A nanobody against PilT, substitution by substitution

The starting design was a nanobody that sat against the twitching motility protein PilT from Thermotogales using all three CDR loops. Every structure and binding effect described here was computed, not measured.

Target: MRLKVSIRIFGSLSDLTKGVYYFEINPGVGQTIKDCIERLGIPHTEVYFITLNGNFVDFSKIVEDGDFYCVYPHCNLEIDENYSLTPRFKGEPRFVLDIHLGKLSKLLRMFGIYAEYGLVDDFQIVDRAKKIGGIILTRDRKLLMRRDIVYGYIIRSDFPEEQLKEVFEMYELMNWVKPFSRCLECNGELVVVDKESVSGRVPPRVFEMHDEFAMCGNCGKIYWRGTHYEHMAALINEFIKQIQ

Starting nanobody: AVQLQASGGGFVQPGGSLRLSCAASGFTFDDLVMGWFRQAPGKEREFVSAIASSGRQTYYADSVKGRFTISRDNSKNTVYLQMNSLRAEDTATYYCARFGPRPWARLSGPSSYDVWGQGTQVTVSS

Predicted starting complex, target first:
């Protein structure tokens, strides 16, 4: 037996459905609204709240013939948080990126945003995100359909600069920008150390020409204000101008 | 609640030893630089030591080099300061702190640290 159910989605959720925002679907008896939403390709981590005829419902609502659901992403609309299906992320974000987002991870780190990258196993990614209270960034919808994930976002764009813009807007990252505070290679914190601490560890010309050095607290990589730094600083400033 | 709880201070004779502990709660400990500072009455807070997130890189003020050893146990969310060969000038309140990175933040600068413990008193006197 098949039911007739209507679903309207809002805002950024329609990115995941190729711009389609209204659906008539035919679920089986006993299926939940969560099952129906996920079948459209929308992970629960991006659903802020759901209404049925103007009344809040939770993910466990068994759909009925003739039901009309509205599905909302996280947005500026304030509701009683008791009806929120996924918590809004609060505080300084910590990201765990799937293996396909390597360029995005380096861009985030360039802005001083915590971005773990390199885990290829889905279970490892999920376990790590849970341990640190982190946000999973992925293009793999199936990864975010796992029941035990609280924070996750499907990257829409194929282009790293546009992906960066998505994440900045979704998580208000302008509040957390700290350029040159985080290692591009391993996500460790950069600390400025006495010049003598890097003696013999950088080319002699670099040591002679520069008075200030930063070191990654995790991997020990050394950074200084050379040509590469100037290029990155220019990219940072241009991006900030574009999104302000 | 993000908290740092320093302990292990006390009275000790010159040449003696103490081990300070700093327990962290309310944040992910194992990816952060941690530091120790101290402040004697009427003086500015000064850098003592810091330890990298991995525990492999350690940093010391010149005044304590060779006498103090910083370490960490990420499974216990705790950083330690082993203080040997204590001198009268080591008398101070010792504070642990969490590094809060910002552009070109100095490891030895107190303004580079965003969470502070309440401190533990170390008194070195005959």

Numbering is sequential along each chain. CDR1 lay near the target's basic R94 and K131, and CDR2 near its G217. CDR3 paired with the target strand carrying V191 and V192, and set its own W104 among several target side chains. Each variant was compared with the best design so far, called the parent.

The first variant combined P103E and R106K in CDR3. P103 had rested on the target's K178 and P179, while R106 touched V192 and formed a salt bridge with D194. Following these substitutions, the nanobody was predicted to bind more weakly. No reliable pose emerged, though losing proline's rigidity may have loosened the loop.

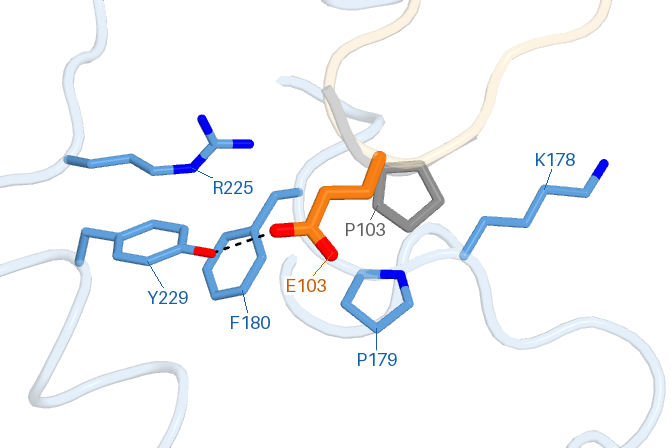
P103E, with the old side chain gray, the new one orange, and target residues including K178 and P179 blue. In every panel, a dashed line is a polar contact in that particular model; only those that persist from model to model count as bonds in the text.

Next came V33H and A105L. Both old residues made backbone hydrogen bonds, V33 to the target's E189 and A105 to its V192. This variant was expected to be less able to bind. It could not be placed with confidence, but larger side chains might hinder such close backbone approaches.

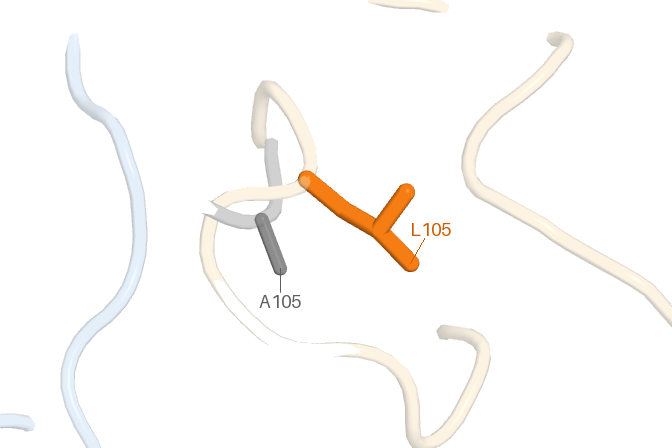
A105L, with no target residue near enough to be drawn.

R106T alone replaced the arginine that reached the target's V192 and D194. In the models, it appeared to compromise binding. The pose was uncertain, but a short, neutral threonine cannot make the salt bridge, which plausibly explains the loss.

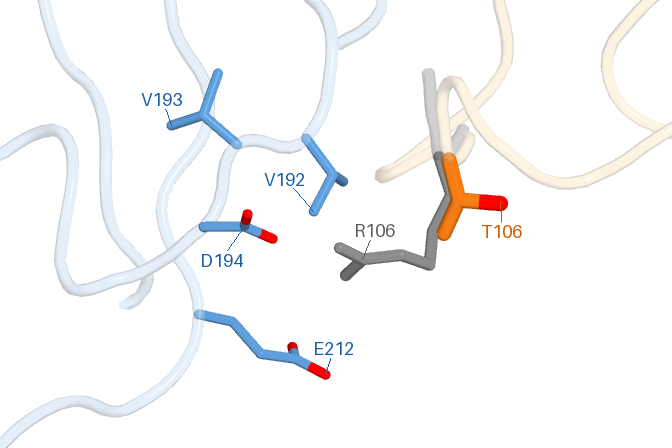
R106T beside the target's V192, V193, D194 and E212.

R56D changed a CDR2 residue with no steady partner, while W104F changed the tryptophan lying against the target's V192, E212, F213, A214, W224, R225 and Y229. Following both, predicted binding was weaker. Without a dependable pose or separate variants, the charge reversal and the smaller ring could not be told apart.

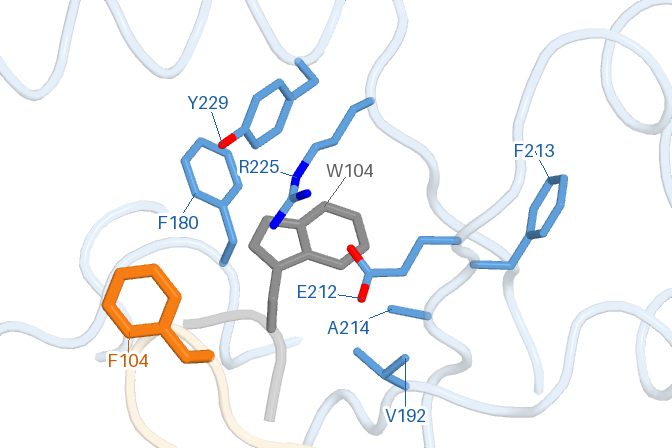
W104F laid onto the parent's pose, among target residues including V192, F213 and Y229.

F99T and W104T exchanged two CDR3 aromatics for threonine: the phenylalanine on the target's V191, and that same tryptophan. The variant was modelled as less able to bind. Its placement was unresolved, but giving up so much nonpolar surface is a likely cause.

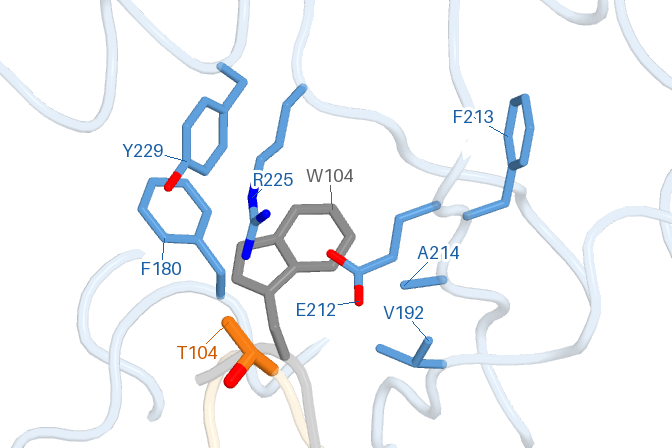
W104T overlaid on the parent's pose, near the target's V192, R225 and Y229.

T28D and A105G altered a threonine touching the target's I132 and the alanine bonded to the backbone of its V192. The pair appeared to reduce computed binding. No convincing pose resulted. A charge beside isoleucine could be unfavorable, as could a flexible glycine in a paired strand.

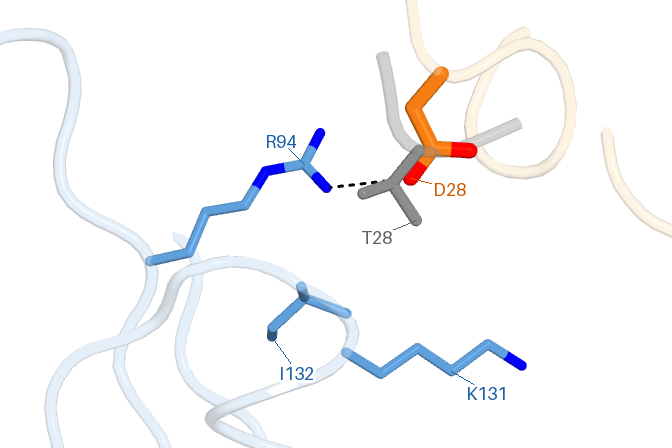
T28D near the target's R94, K131 and I132.

D31S came with P103F. D31 had formed a salt bridge with the target's R94 and both touched and hydrogen-bonded to its Y114, while P103 met K178 and P179. With these substitutions, the nanobody was predicted to bind more weakly. The geometry was too uncertain to assign blame, although both variants lacking P103 had now fallen behind.

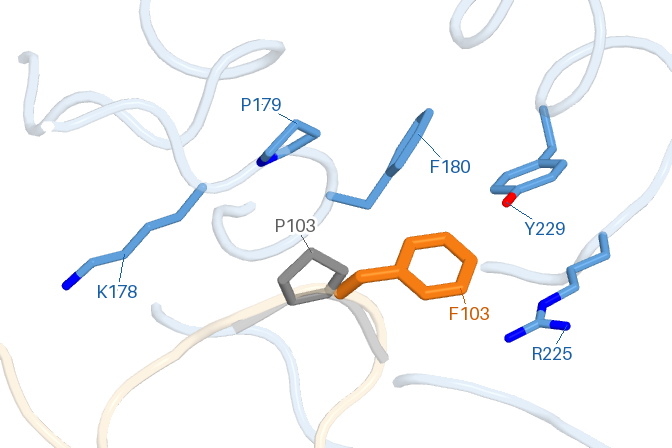
P103F with target residues including K178, P179 and F180.

A52T and P101M enlarged residues that lay against the target's G217 and E189, respectively. This variant was expected to be less able to bind. It had no trustworthy pose, so crowding at G217 and a slacker CDR3 remain only possibilities.

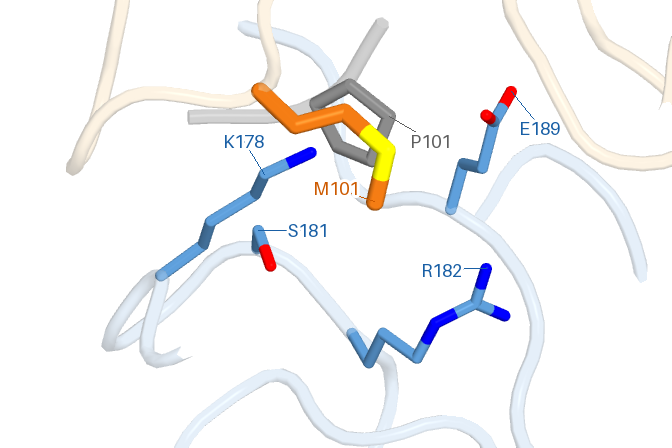
P101M near the target's K178, S181, R182 and E189.

A52G, again made on the starting design, removed the methyl group resting on the target's G217. It appeared to boost predicted binding greatly, and this variant became the parent. G52 only grazed G217, but the binder's Q57 now settled against that residue, and its S53 hydrogen-bonded to the target's N218. Removing the methyl probably let CDR2 fit this target loop better, consistent with the earlier loss when threonine stood here. Elsewhere, the binder's D31 came near a like charge, the target's E116.

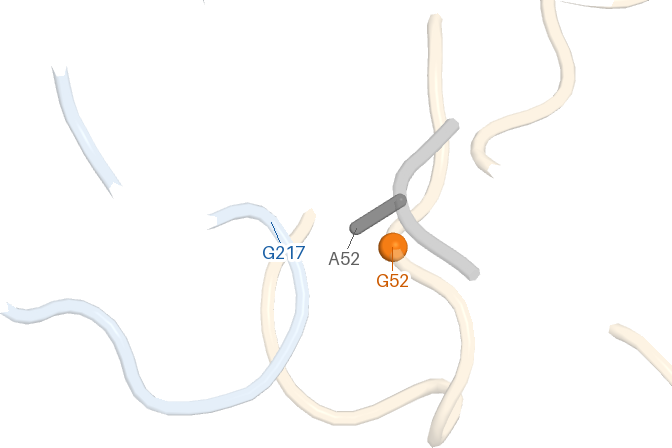
A52G beside the target's G217.

D30Y and W104V followed. In the new parent, D30 formed salt bridges with the target's R128 and K131, and W104 kept its original neighbors. After these substitutions, predicted binding was far weaker. The complex could not be modelled reliably, and either the lost charge pairing or the lost aromatic surface could have been responsible.

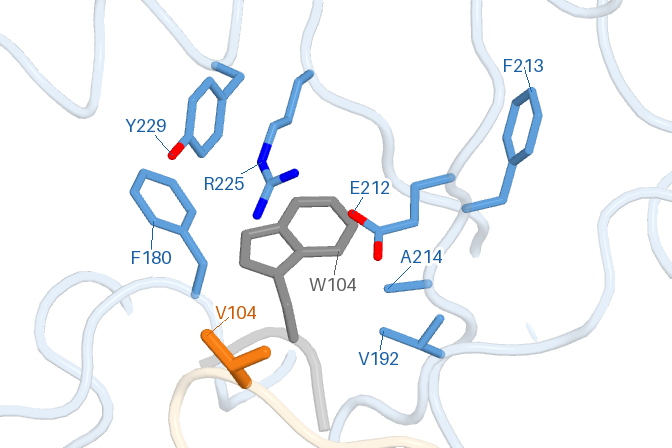
W104V laid onto the parent's pose, near the target's V192, F213 and Y229.

V33P and Y59E replaced the valine whose backbone bonded to the target's E189 and a tyrosine lying on its V193 and M215. The variant was predicted to be less able to bind. P33 still touched E189, but proline has no backbone NH to donate, and E59 found no steady partner on a surface probably too nonpolar for it. The binder's S53 switched from N218 to E189 and its R56 bonded to the backbone of N218, while its D30 lost R128. The new bonds apparently did not repay the losses.

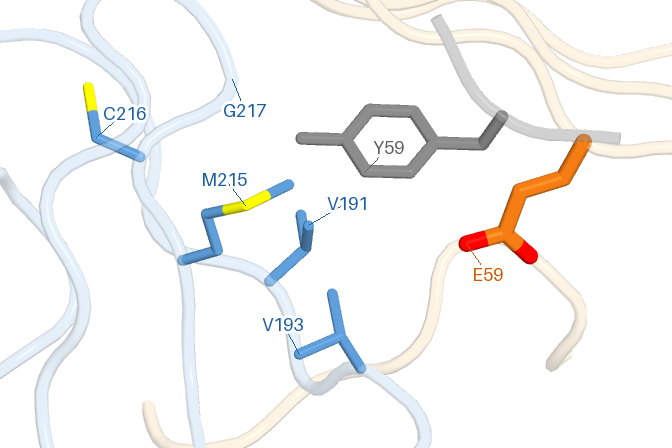
Y59E with target residues including V191, V193 and M215.

D31T and L107I changed the aspartate near the target's R94, Y114 and E116, and a leucine that touched its V191 and paired with the backbone of V192. Together they appeared to improve computed binding, and both were carried forward. T31 stayed on Y114, giving up its hydrogen bond there and the salt bridge, but escaping the like charge of E116. I107 kept leucine's contacts. The binder's R56 also gained a bond to the backbone of N218, and its Y59 reached V191. Reduced repulsion or isoleucine's preference for strands may have helped, but neither substitution was tested alone.

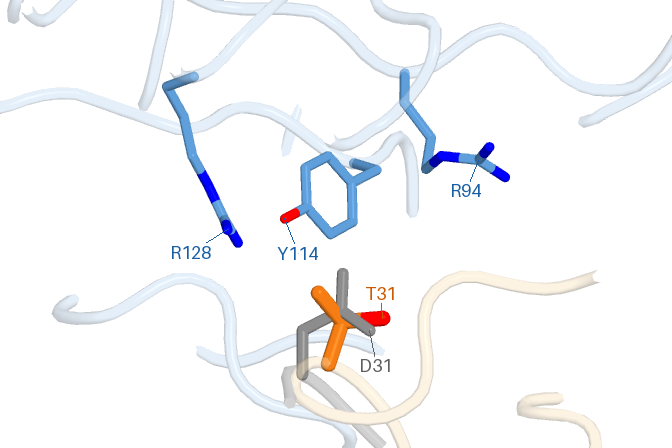
D31T near the target's R94, Y114 and R128.

D30T made the same exchange one position earlier, at the aspartate paired with the target's R128 and K131. Following it, the nanobody was predicted to bind far more weakly. T30 merely brushed R128, and both salt bridges were gone. Unlike its neighbor, this position seems to need its negative charge, which also fits the result with D30Y.

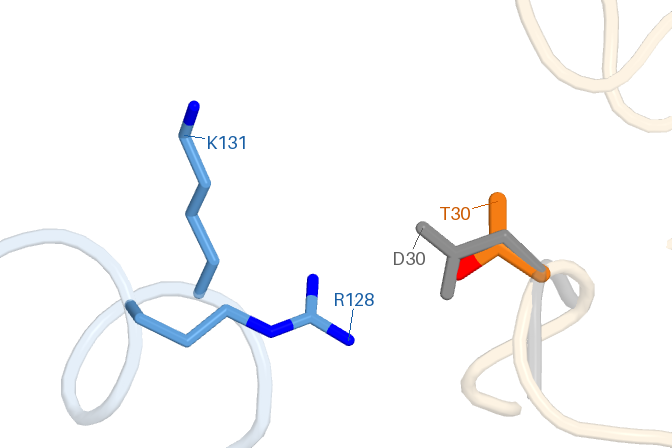
D30T beside the target's R128 and K131.

L32H and R56N replaced a leucine that scarcely reached the target's E189 and the arginine bonded to the backbone of its N218. This variant was expected to be better able to bind, and it became the parent. H32 hydrogen-bonded to the target's R94 and E189, while N56 made only faint contact with N218. Histidine can both donate and accept hydrogen bonds, which may suit a spot between opposite charges, though its contribution was not isolated.

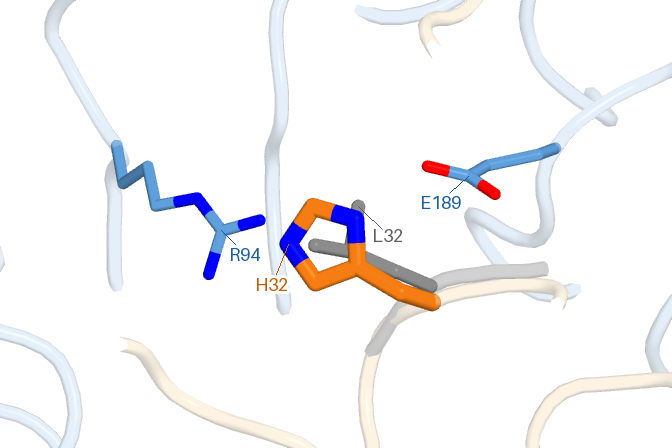
L32H with the target's R94 and E189.

S53A and A105W altered the serine bonded to the target's N218 and the alanine paired with its V192. In the predictions, they appeared to compromise binding severely. No clear pose was found. The missing hydroxyl may have mattered, or tryptophan's bulk may have disrupted the backbone pairing.

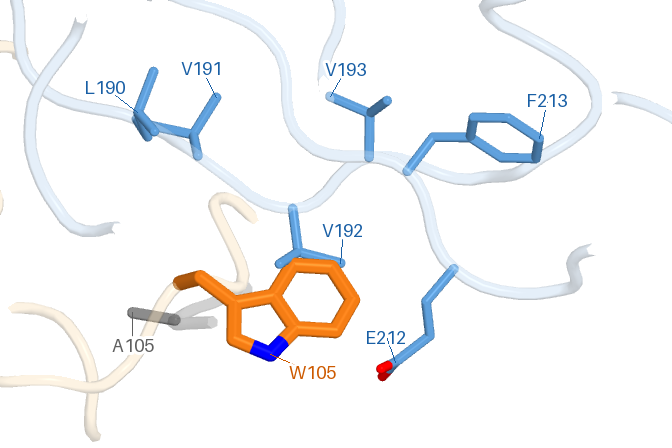
A105W overlaid on the parent's pose, near target residues including V191, V192 and F213.

N56D and W104F changed the asparagine grazing the target's N218 and the tryptophan against its V192, E212, A214, W224, R225 and Y229. Following both, the nanobody was predicted to bind about as strongly as before, and the parent was kept. D56 still grazed N218, while F104 lay on the target's F180, R225 and Y229. A smaller aromatic ring could apparently serve here. The same two residues had fared worse in the starting design, perhaps because that interface had less support elsewhere, or because aspartate there displaced an arginine.

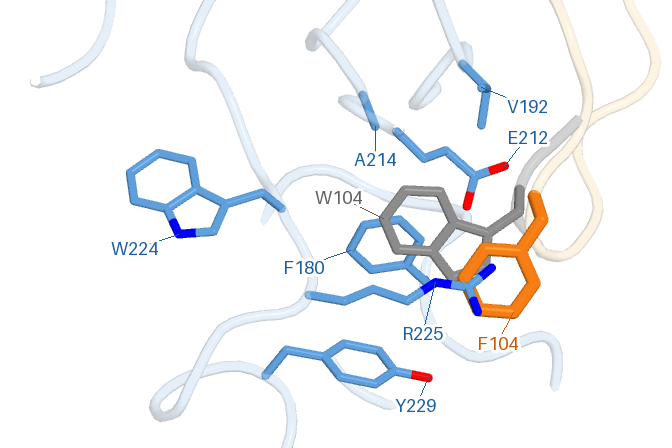
W104F among target residues including F180, W224, R225 and Y229.

The best design overall carried D31T, L32H, A52G, R56N and L107I. It was predicted to bind far better than the start, with a confidently modelled interface.

Final nanobody: AVQLQASGGGFVQPGGSLRLSCAASGFTFDTHVMGWFRQAPGKEREFVSAIGSSGNQTYYADSVKGRFTISRDNSKNTVYLQMNSLRAEDTATYYCARFGPRPWARISGPSSYDVWGQGTQVTVSS

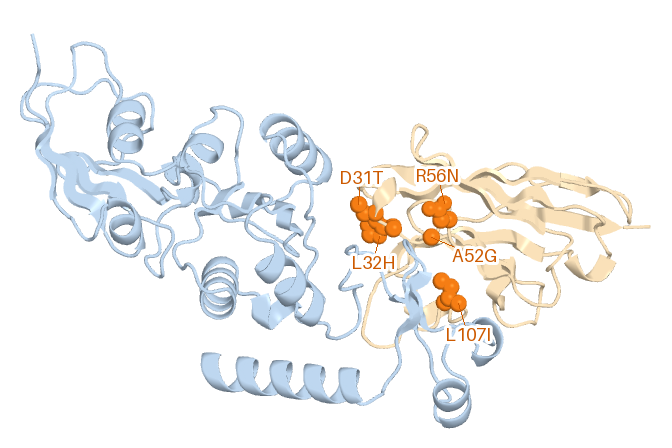
The final complex, with the target pale blue, the binder pale orange, and side chains that differ from the start as orange spheres.

For this target, the predictions favor an acidic residue at binder position 30, facing the target's R128 and K131, and glycine at 52, beside its G217. Single substitutions support both, along with arginine at 106 for the target's D194. Less directly, paired substitutions favor a neutral threonine at 31, histidine at 32 between the target's R94 and E189, serine at 53 for its N218, and tyrosine at 59 on its nonpolar V191, V193 and M215.

In CDR3, the predictions favor aromatics at 99 and 104, prolines at 101 and 103, and alanine at 105 with isoleucine at 107, both pairing with the backbone of the target's V192. They argue against neutralizing position 30 and, more tentatively, against proline or histidine at 33, an acid at 59, small side chains at 104, and bulk or glycine at 105.